# Designing a helical binder for the CHRD domain-containing protein of Bosea

The target is a CHRD domain-containing protein from Bosea, and the site asks a binder to solve several chemical problems at once. I78 and F79 offer greasy surface on a strand. A47, G48, A76 and A77 are small loop residues that give a side chain little to grip. P132 and P134 form a stiff, proline-rich edge, while R52, R131 and K158 bring positive charge. A good partner has to cover the greasy parts without leaving the charges unanswered.

Structures and outcomes alike are computed predictions of interface quality; no experiment stands behind them.

Target sequence: MAKALTATALLALVQPTSAEQDTGNDETGFLSSLEGRFSGNGTLQNAGGSSRSLKCQFNGDQEGPRLSLDGSCTAAAIFSATIKIDLRHDPKSGRYAGTFRESTGTVANLSGTRQGQRLTLAFNETAESVRPNPPATLTISRQQGEVALTLRGSPPGKGQNLDLSLREN

Starting binder: SDEERKAIELWMKQLEVDAKHAIKLIKMAKKYLKKEPNGPKAKEVKAALIQLRDEYKKAMDIYKKLKKL

Computed backbone of the complex, before any changes:
């Protein structure tokens, strides 16, 4: 409590101190809510507007301000891909950063913020990626019993769109 | 405008990648069905083959229209 700039309820007998919020605990709590095994279904819409159904399994592994989500998805029983999402919360900035890697060639950098149970991340493909680099947004949401992942490409409605609804195993 | 042209070019590249990927998956599906026409996954693979051909056609139809712009 009382180190630098405790400005809490007393409200600056001298000078406003700083909002040193409990963001680390809130963010650690959010990340820990994504730990464990999840499975479910989703869809992938390609740039031509066609959609493909997916069955996916993810494992979340949290270590402090870091989370790794490792997943595999199958389409039509014989087509498979893996997804790895690595995230880190920076308590100084309050922001998240990380990487997205997908086994058929997509590699992207992630950056963004959390509001409530929704983490919104800018999705910027790197030079390693074999796909063109469209601007996109990756959203990770946690609700009771469900983890939702959405990817929305650019332009809206025309890039690749991913929707996953995963439940705790 | 220049922004519109760049967006169209990006979309065309995405469609080309999707079409090439669809061809790859079509080849895999055909190969599976040739070896395992009554395998445990054959029904799903047959349905996927139909869908993949449609995906390829849709991607190429849009690509050709955009190329004329």
């Amino acid at each position: 409590m009382a180190k630098a700039l405790t400005a809490t309820a007393l409200l600056a007998l001298v000078q406003p101190t700083s909002a040193e919020q409990d963001t680390g605990n809130d963010e650690t709590g959010f990340l820990s809510s994504l730990e464990g095994r999840f499975s479910g279904n989703g869809t992938l819409q390609n740039a031509g507007g066609s959609s493909r159904s997916l069955k996916c399994q993810f494992n979340g592994d949290q270590e402090g301000p870091r989370l790794s989500l490792d997943g595999s998805c199958t389409a039509a029983a014989i087509f498979s891909a893996t997804i790895k999402i690595d995230l880190r919360h920076d308590p100084k900035s309050g922001r998240y950063a990380g990487t997205f890697r997908e086994s058929t060639g997509t590699v992207a950098n992630l950056s963004g913020t959390r509001q409530g149970q929704r983490l919104t991340l800018a999705f910027n493909e790197t030079a390693e990626s074999v796909r063109p680099n469209p601007p996109a947004t990756l959203t990770i949401s946690r609700q009771q019993g469900e983890v939702a992942l959405t990817l929305r490409g650019s332009p809206p409605g025309k890039g690749q769109n991913l929707d996953l609804s995963l439940r705790e195993n | 405008s220049d922004e519109e042209r760049k967006a169209i070019e990006l979309w065309m590249k995405q469609l080309e990648v999707d079409a090439k990927h669809a061809i790859k998956l079509i080849k895999m599906a055909k190969k599976y069905l040739k070896k395992e026409p009554n395998g445990p996954k054959a029904k799903e693979v047959k349905a996927a083959l139909i869908q993949l051909r449609d995906e390829y056609k849709k991607a190429m139809d849009i690509y050709k229209k955009l190329k004329k712009l």

The binder is a 69-residue minibinder that meets the target with two helices. In helix 1, L10, W11, L15, V17 and D18 face the loops around the target's A47 and P132, while L25, M28 and Y32 cover its F79 and I78. In helix 2, K41, E44 and V45 sit near the target's A77 and I78, and L52, E55 and I62 run from its F79 past R52 to G48. This is the first running best.

## 1. Q14→R + K41→E

Q14, in helix 1, makes only light contact with the target's loops, including A47, R131 and P132. K41, in helix 2, rests against the target's A77. Consider Q14→R + K41→E, which is predicted to worsen binding, so the running best stays. R14 now packs against the target's A47, R131 and Q160, and E41 keeps the contact with A77. Placing a positive side chain close to the positive R131 is a plausible cost, though the two substitutions are not separated.

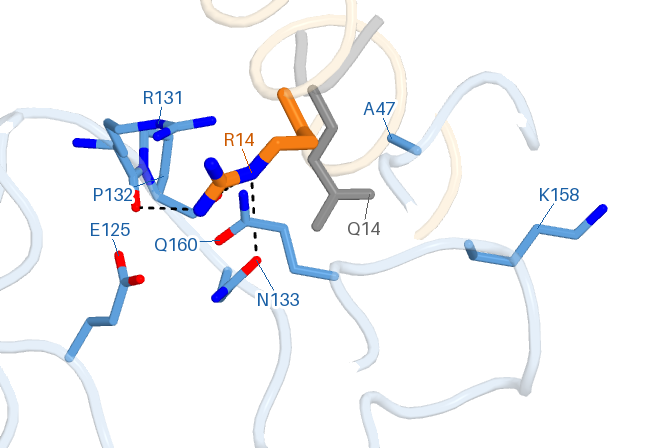
Q14→R in close-up, with the old side chain gray, the new one orange and target residues including A47, R131 and Q160 blue. In every panel, a dashed line is a polar contact in that particular model; some don't hold up in repeat predictions, and the text doesn't count them.

## 2. E44→N

E44, in helix 2, packs against the target's A77. With E44→N, binding is predicted to weaken by a large margin, and the running best is unchanged. The mutant has no reliably predicted pose, so there are no new contacts to read. Asparagine is shorter than glutamate and uncharged, but the contacts cannot say which difference matters.

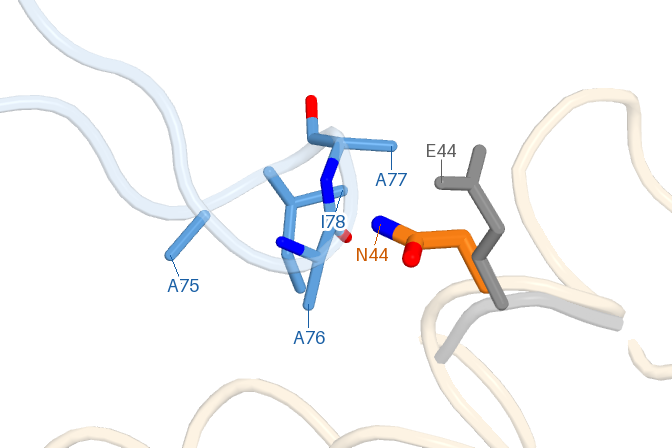
E44→N laid onto the earlier design's pose, near the target's A76, A77 and I78.

## 3. D18→S

D18, in helix 1, looks busy: it packs against the target's N46, hydrogen-bonds to the backbone of A47 and forms a salt bridge with R131. In comparison to the running best, the binder carrying D18→S shows a predicted gain in affinity for the target, and it becomes the new running best. S18 itself only grazes the target's N46 and A47, so its own contacts don't explain the result. Nearby, however, L10 gains packing on the target's S154, W11 on P155 and K13 on P134, and this broader contact may compensate.

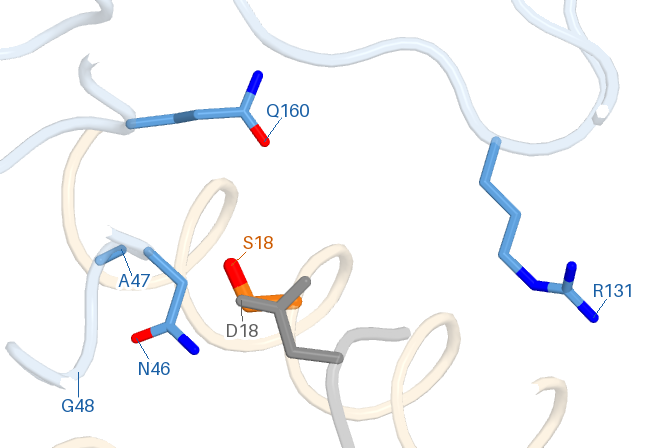
D18→S in close-up, with the target's N46, A47 and R131.

## 4. E44→Q + A59→P

In the new running best, E44 packs against the target's A76 and A77 and hydrogen-bonds to the backbone of A77. A59, also in helix 2, lies lightly against the target's G48. It is through E44→Q + A59→P that the binder is modified, and its predicted affinity for the target falls steeply; the running best stays. Again no dependable pose emerges. Proline often disrupts a helix and may do so here, but this mutant cannot divide the blame between the two positions.

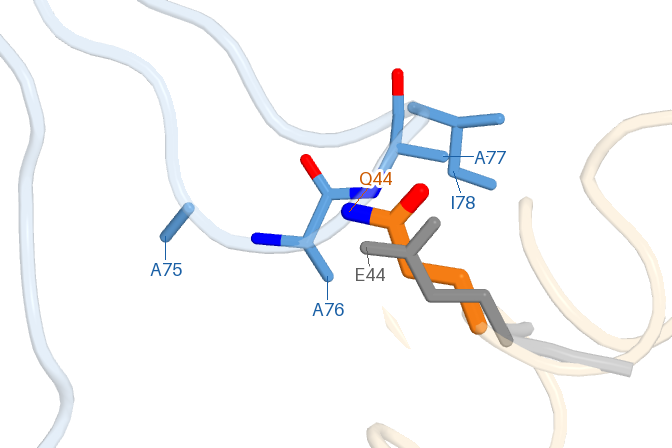
E44→Q laid onto the earlier design's pose, near the target's A76, A77 and I78.

## 5. A22→I + L25→E

A22, in helix 1, has no steady contact with the target, while L25, one turn further along, packs on the target's F79. The predicted binding call for A22→I + L25→E against the target is a gain, and this mutant becomes the running best. E25 forms a salt bridge with the target's R52 and still packs on F79; I22 lightly touches N46 and R52. Elsewhere, E16 gains a salt bridge with the target's R131, and H21 packs on T104. Answering R52 with a negative charge probably helps, although the share owed to I22 is unknown.

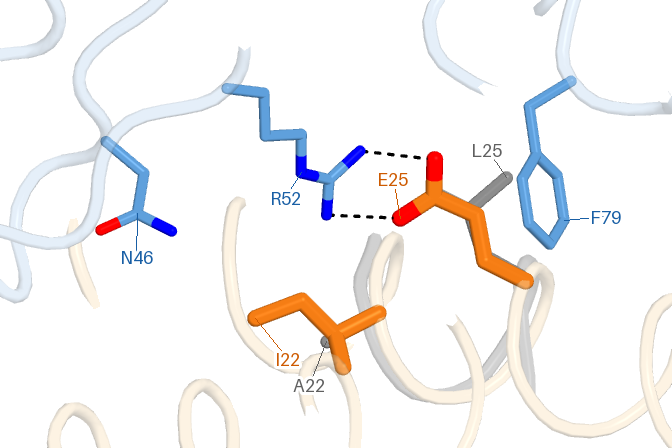
L25→E and A22→I in close-up, with the target's N46, R52 and F79.

## 6. D2→S + W11→R + K31→E

W11, in helix 1, hydrogen-bonds to the backbone of the target's A47 and packs on P155 and K158. D2 and K31, in the same helix, have no steady target contact. Summary line: D2→S + W11→R + K31→E and predicted binding to the target. Direction: downward. The running best stays.

R11 keeps the hydrogen bond to the backbone of A47, adds one to that of K158 and still packs on K158, but it loses P155. L10 and Q14 also lose the target's S154, and K13 loses P134. Exchanging a broad aromatic ring for a positive chain beside K158 is a likely part of the cost.

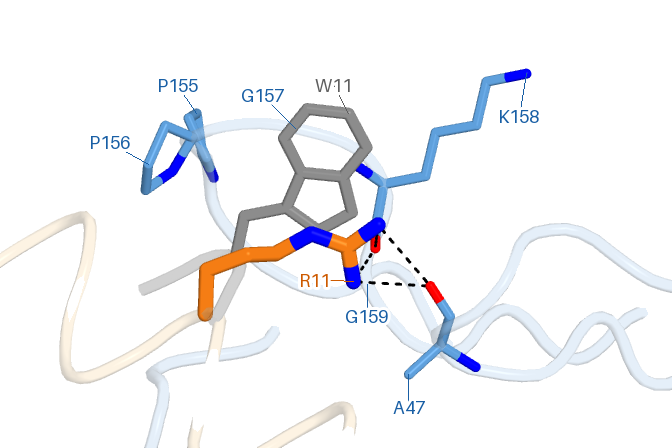
W11→R in close-up, with the target's A47, P155 and K158.

## 7. A7→E + W11→H + S18→E

All three positions are in helix 1. A7 packs on the target's P155, W11 holds A47, P155 and K158 as before, and S18 only brushes N46 and A47. Consider A7→E + W11→H + S18→E, which is predicted to worsen binding, leaving the running best in place. E18 gains real contacts: it packs on and hydrogen-bonds to the target's N46, and also hydrogen-bonds to the backbone of A47 and G48. Yet E7 touches nothing steadily, and H11 keeps only its hydrogen bond to A47. The smaller ring at position 11 may leave too little packing, but the three effects are entangled.

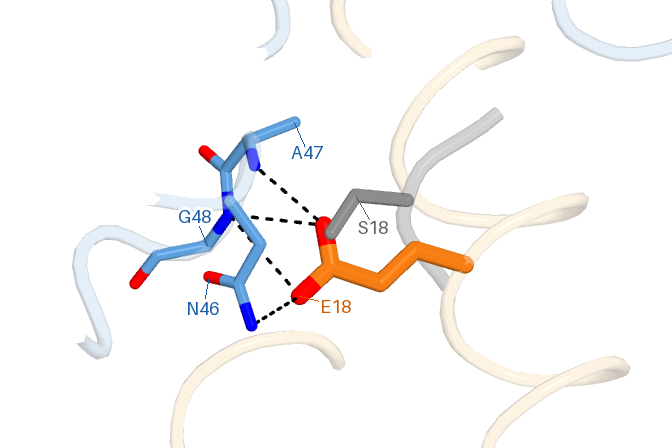
S18→E in close-up, with the target's N46, A47 and G48.

## 8. A7→E + L10→M

A7 again packs on the target's P155, and L10, one turn along helix 1, packs on P134 and S154. With A7→E + L10→M, binding is predicted to weaken, and the running best stays. E7 has no steady contact, while M10 keeps the target's P134 but loses S154. K13 and Q14 lose packing nearby as well. A charged side chain is a poor replacement for a small nonpolar one against proline, which may contribute; the effect of methionine alone remains unknown.

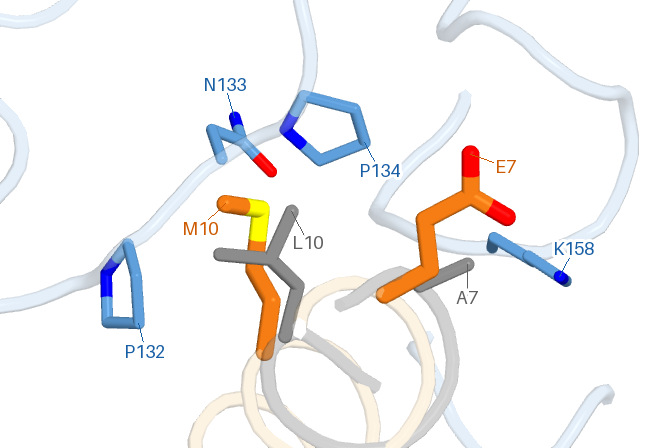
L10→M and A7→E, with the old binder laid onto the new pose, near the target's P132, P134 and K158.

## 9. V17→F + S18→E + H21→L

V17 packs on the target's R131 and N133, S18 barely reaches N46 and A47, and H21 packs on T104. All three are in helix 1. In comparison to the running best, the binder carrying V17→F + S18→E + H21→L shows a predicted gain in affinity for the target, and it takes over as the running best.

F17 spreads over the target's V130, R131 and P132. E18 packs on N46 and A47, hydrogen-bonds to the backbone of A47 and forms a salt bridge with R131. L21 keeps T104. Some packing on the target's S154, P155 and P134 disappears, but the larger ring and the new negative charge plausibly outweigh it. No single substitution can claim the gain.

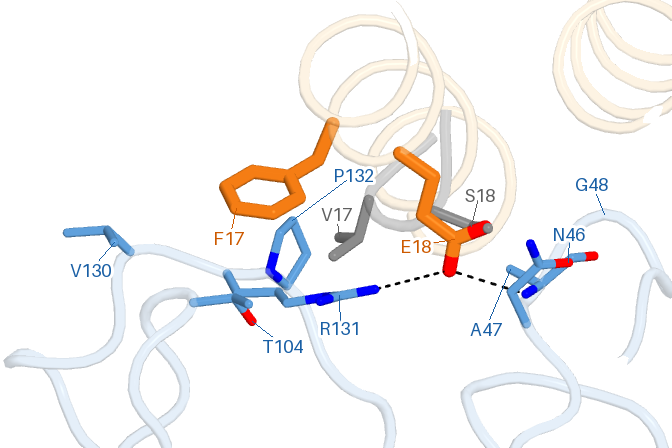
V17→F and S18→E in close-up, with the target's N46, A47, V130, R131 and P132.

## 10. Q14→Y

Q14 now packs on the target's A47 and P132. It is through Q14→Y that the binder is modified, and its predicted affinity for the target falls, so the running best stays. Y14 gathers the target's P132, N133 and P134 but gives up A47, and L10 loses its packing on P134. The bulky ring may simply take over surface that L10 was already using.

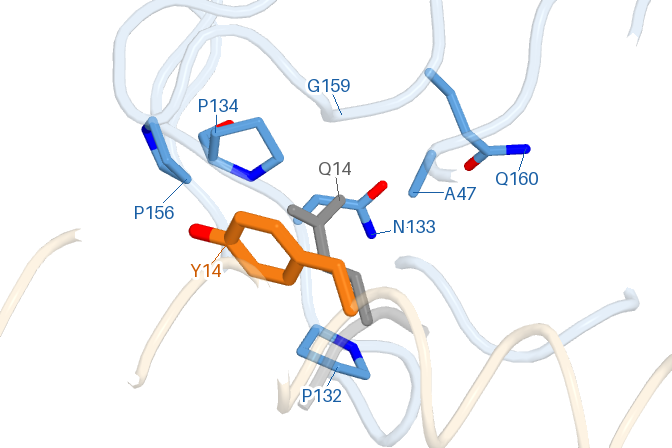
Q14→Y in close-up, with the target's A47, P132, N133 and P134.

## 11. F17→W + L21→I + E55→G

F17 covers the target's V130, R131 and P132, and L21 packs on T104. In helix 2, E55 packs on the target's S50 and R52 and forms a salt bridge with R52. The predicted binding call for F17→W + L21→I + E55→G against the target is a loss, and the running best stays. W17 retains all of F17's packing, but I21 loses T104, G55 barely touches S50, and E18 loses its salt bridge with R131. Removing the charged side chain that faced R52 is a likely contributor, not a proven cause.

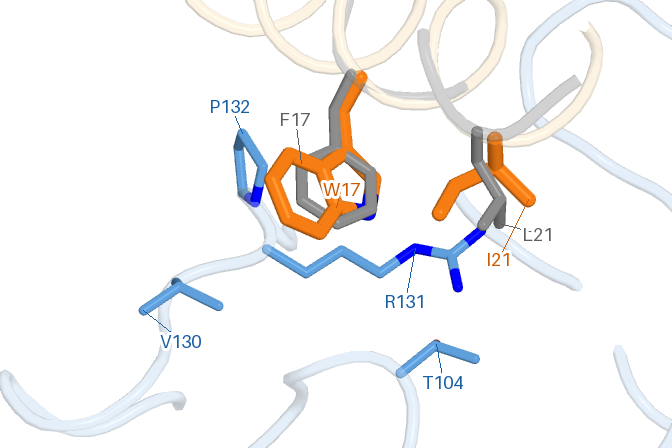
F17→W and L21→I in close-up, with the target's T104, V130, R131 and P132.

## 12. L10→Q + L15→P + A59→G

L10 packs on the target's N133 and P134, L15 on A47, and A59 lies lightly near G48. Summary line: L10→Q + L15→P + A59→G and predicted binding to the target. Direction: downward, and far so. The running best stays.

Q10 finds plenty to touch, including a hydrogen bond to the target's E125. P15 and G59, however, have no steady contact, and W11 and E18 both lose their hydrogen bonds to the backbone of A47. Proline inside helix 1 may disturb its neighbors, though the other two substitutions could also contribute.

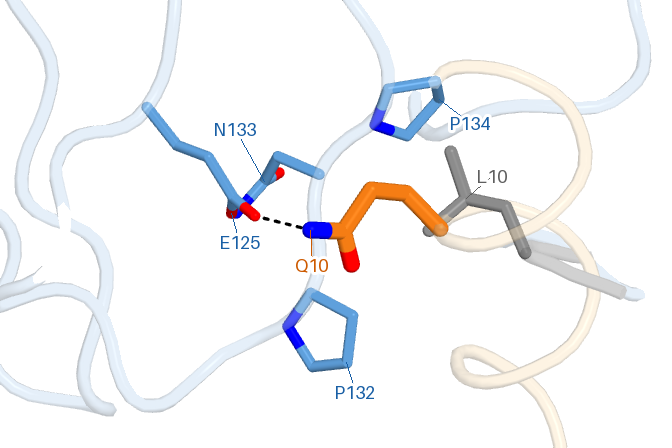
L10→Q in close-up, with the target's E125, P132, N133 and P134.

## 13. L15→F + E55→K

L15 packs on the target's A47, and E55 pairs with R52 while also packing on S50. Consider L15→F + E55→K, which is predicted to worsen binding severely; the running best stays. F15 reaches the target's A47 and G48. K55 packs on S50 and hydrogen-bonds to the backbone of S51, but now sets positive charge near R52. That repulsion is a reasonable suspect, while W11 and E18 also lose their hydrogen bonds to the backbone of A47.

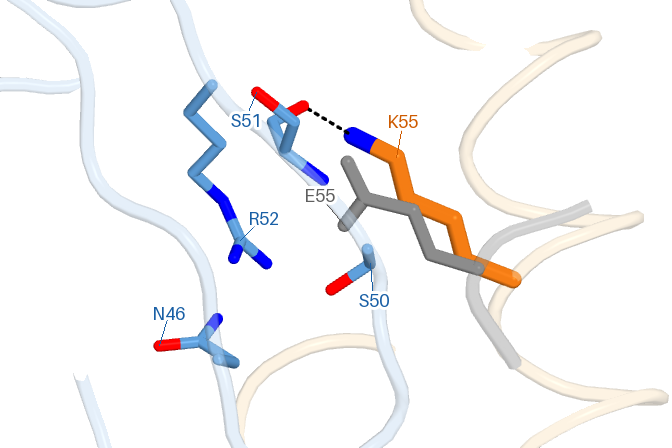
E55→K in close-up, with the target's S50, S51 and R52.

## 14. A29→S

A29, in helix 1, grazes the target's I78 and F79. With A29→S, predicted binding holds steady, about level with the running best, which is kept. S29 makes the same light contacts. The change in size is small, which fits the flat result.

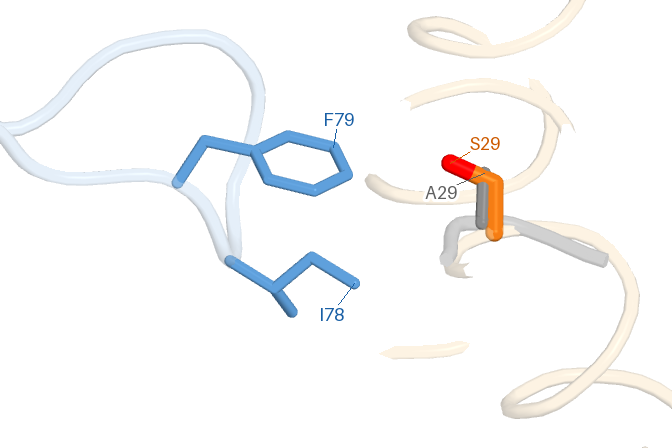
A29→S in close-up, with the target's I78 and F79.

## 15. F17→V + A48→M + E55→G

F17 packs across the target's V130, R131 and P132, the binder's A48 lightly touches A76 and F79, and E55 holds R52. In comparison to the running best, the binder carrying F17→V + A48→M + E55→G shows a large predicted loss of affinity for the target, and the running best stays. M48 packs on the target's A75, A76 and F79, but V17 only skims F17's old surface and G55 no longer answers R52. Lost aromatic bulk and lost charge may both matter.

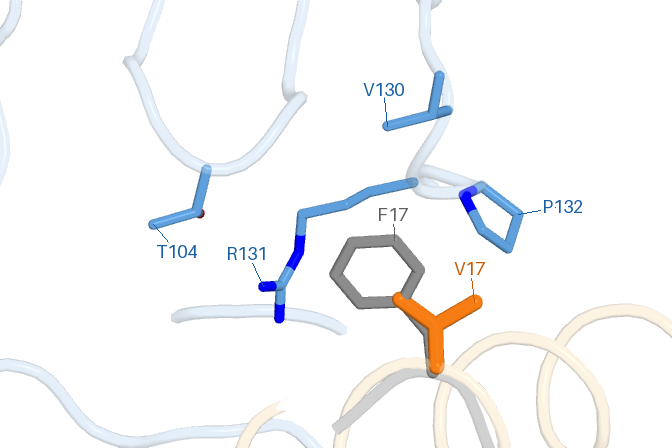
F17→V in close-up, with the target's V130, R131 and P132.

## 16. F17→Y + K58→L

F17 makes the same broad contact as before, and K58, in helix 2, lightly touches the target's G48 and S50. It is through F17→Y + K58→L that the binder is modified, and its predicted affinity for the target falls; the running best stays. Y17 keeps F17's packing and L58 keeps K58's light touches. Still, Q14 loses its packing on the target's A47 and P132, and E18 loses its salt bridge with R131. The contacts don't show which substitution brings this about.

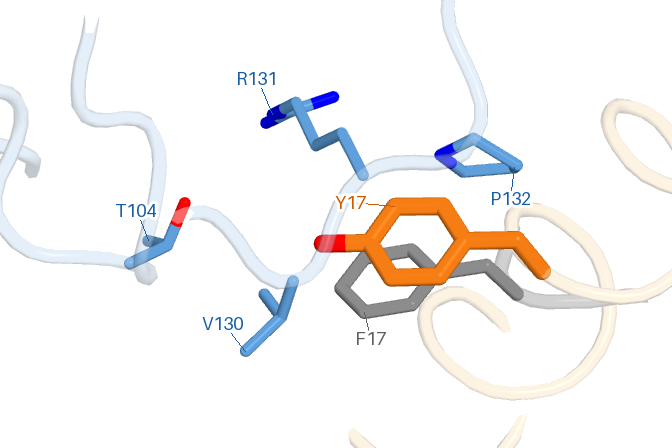
F17→Y in close-up, with the target's V130, R131 and P132.

## The overall best

The best design is the mutant from section 9, which combines D18→S, A22→I + L25→E and V17→F + S18→E + H21→L. Relative to the start, position 18 therefore ends as glutamate. Its binding is predicted to be far better than that of the starting binder.

Final binder: SDEERKAIELWMKQLEFEAKLIIKEIKMAKKYLKKEPNGPKAKEVKAALIQLRDEYKKAMDIYKKLKKL

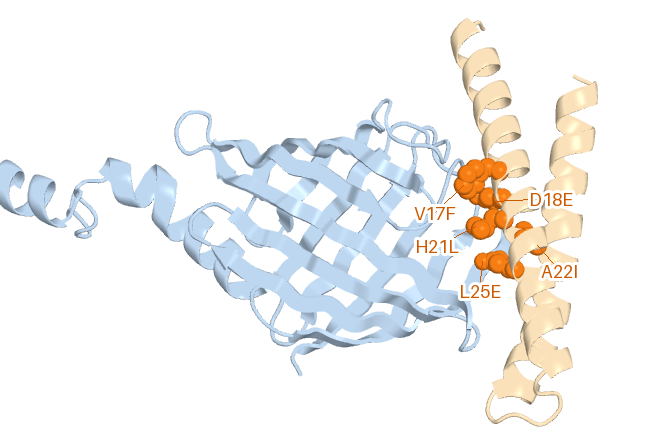
The whole final complex, with the target pale blue, the binder pale orange and the side chains that differ from the start as orange spheres.

## What this target wants from a binder

The predictions favor a helix 1 that lays nonpolar surface along the target's loops: L10 near P134, W11 over K158, L15 against A47 and F17 across V130, R131 and P132. Every replacement tried at W11, L15 or F17 is predicted to do worse, but always alongside other substitutions, so keeping these residues is a cautious choice. L10 carries the same doubt. At Q14, tyrosine alone is predicted to hurt, so more bulk is not automatically better.

They also favor negative charge facing the target's arginines: E25 and E55 toward R52, and E18 toward R131. Position 18 teaches restraint, since serine beats aspartate in one setting, while glutamate appears in both a losing and a winning combination. In helix 2, E44 near the target's A77 looks sensitive: asparagine alone is predicted to be very damaging, and glutamine fares no better when paired with a proline.

What to avoid, on these predictions, is positive charge beside R52 or R131, loss of the side chain at position 55, and proline within either helix, with the reminder that most of these warnings come from combined substitutions.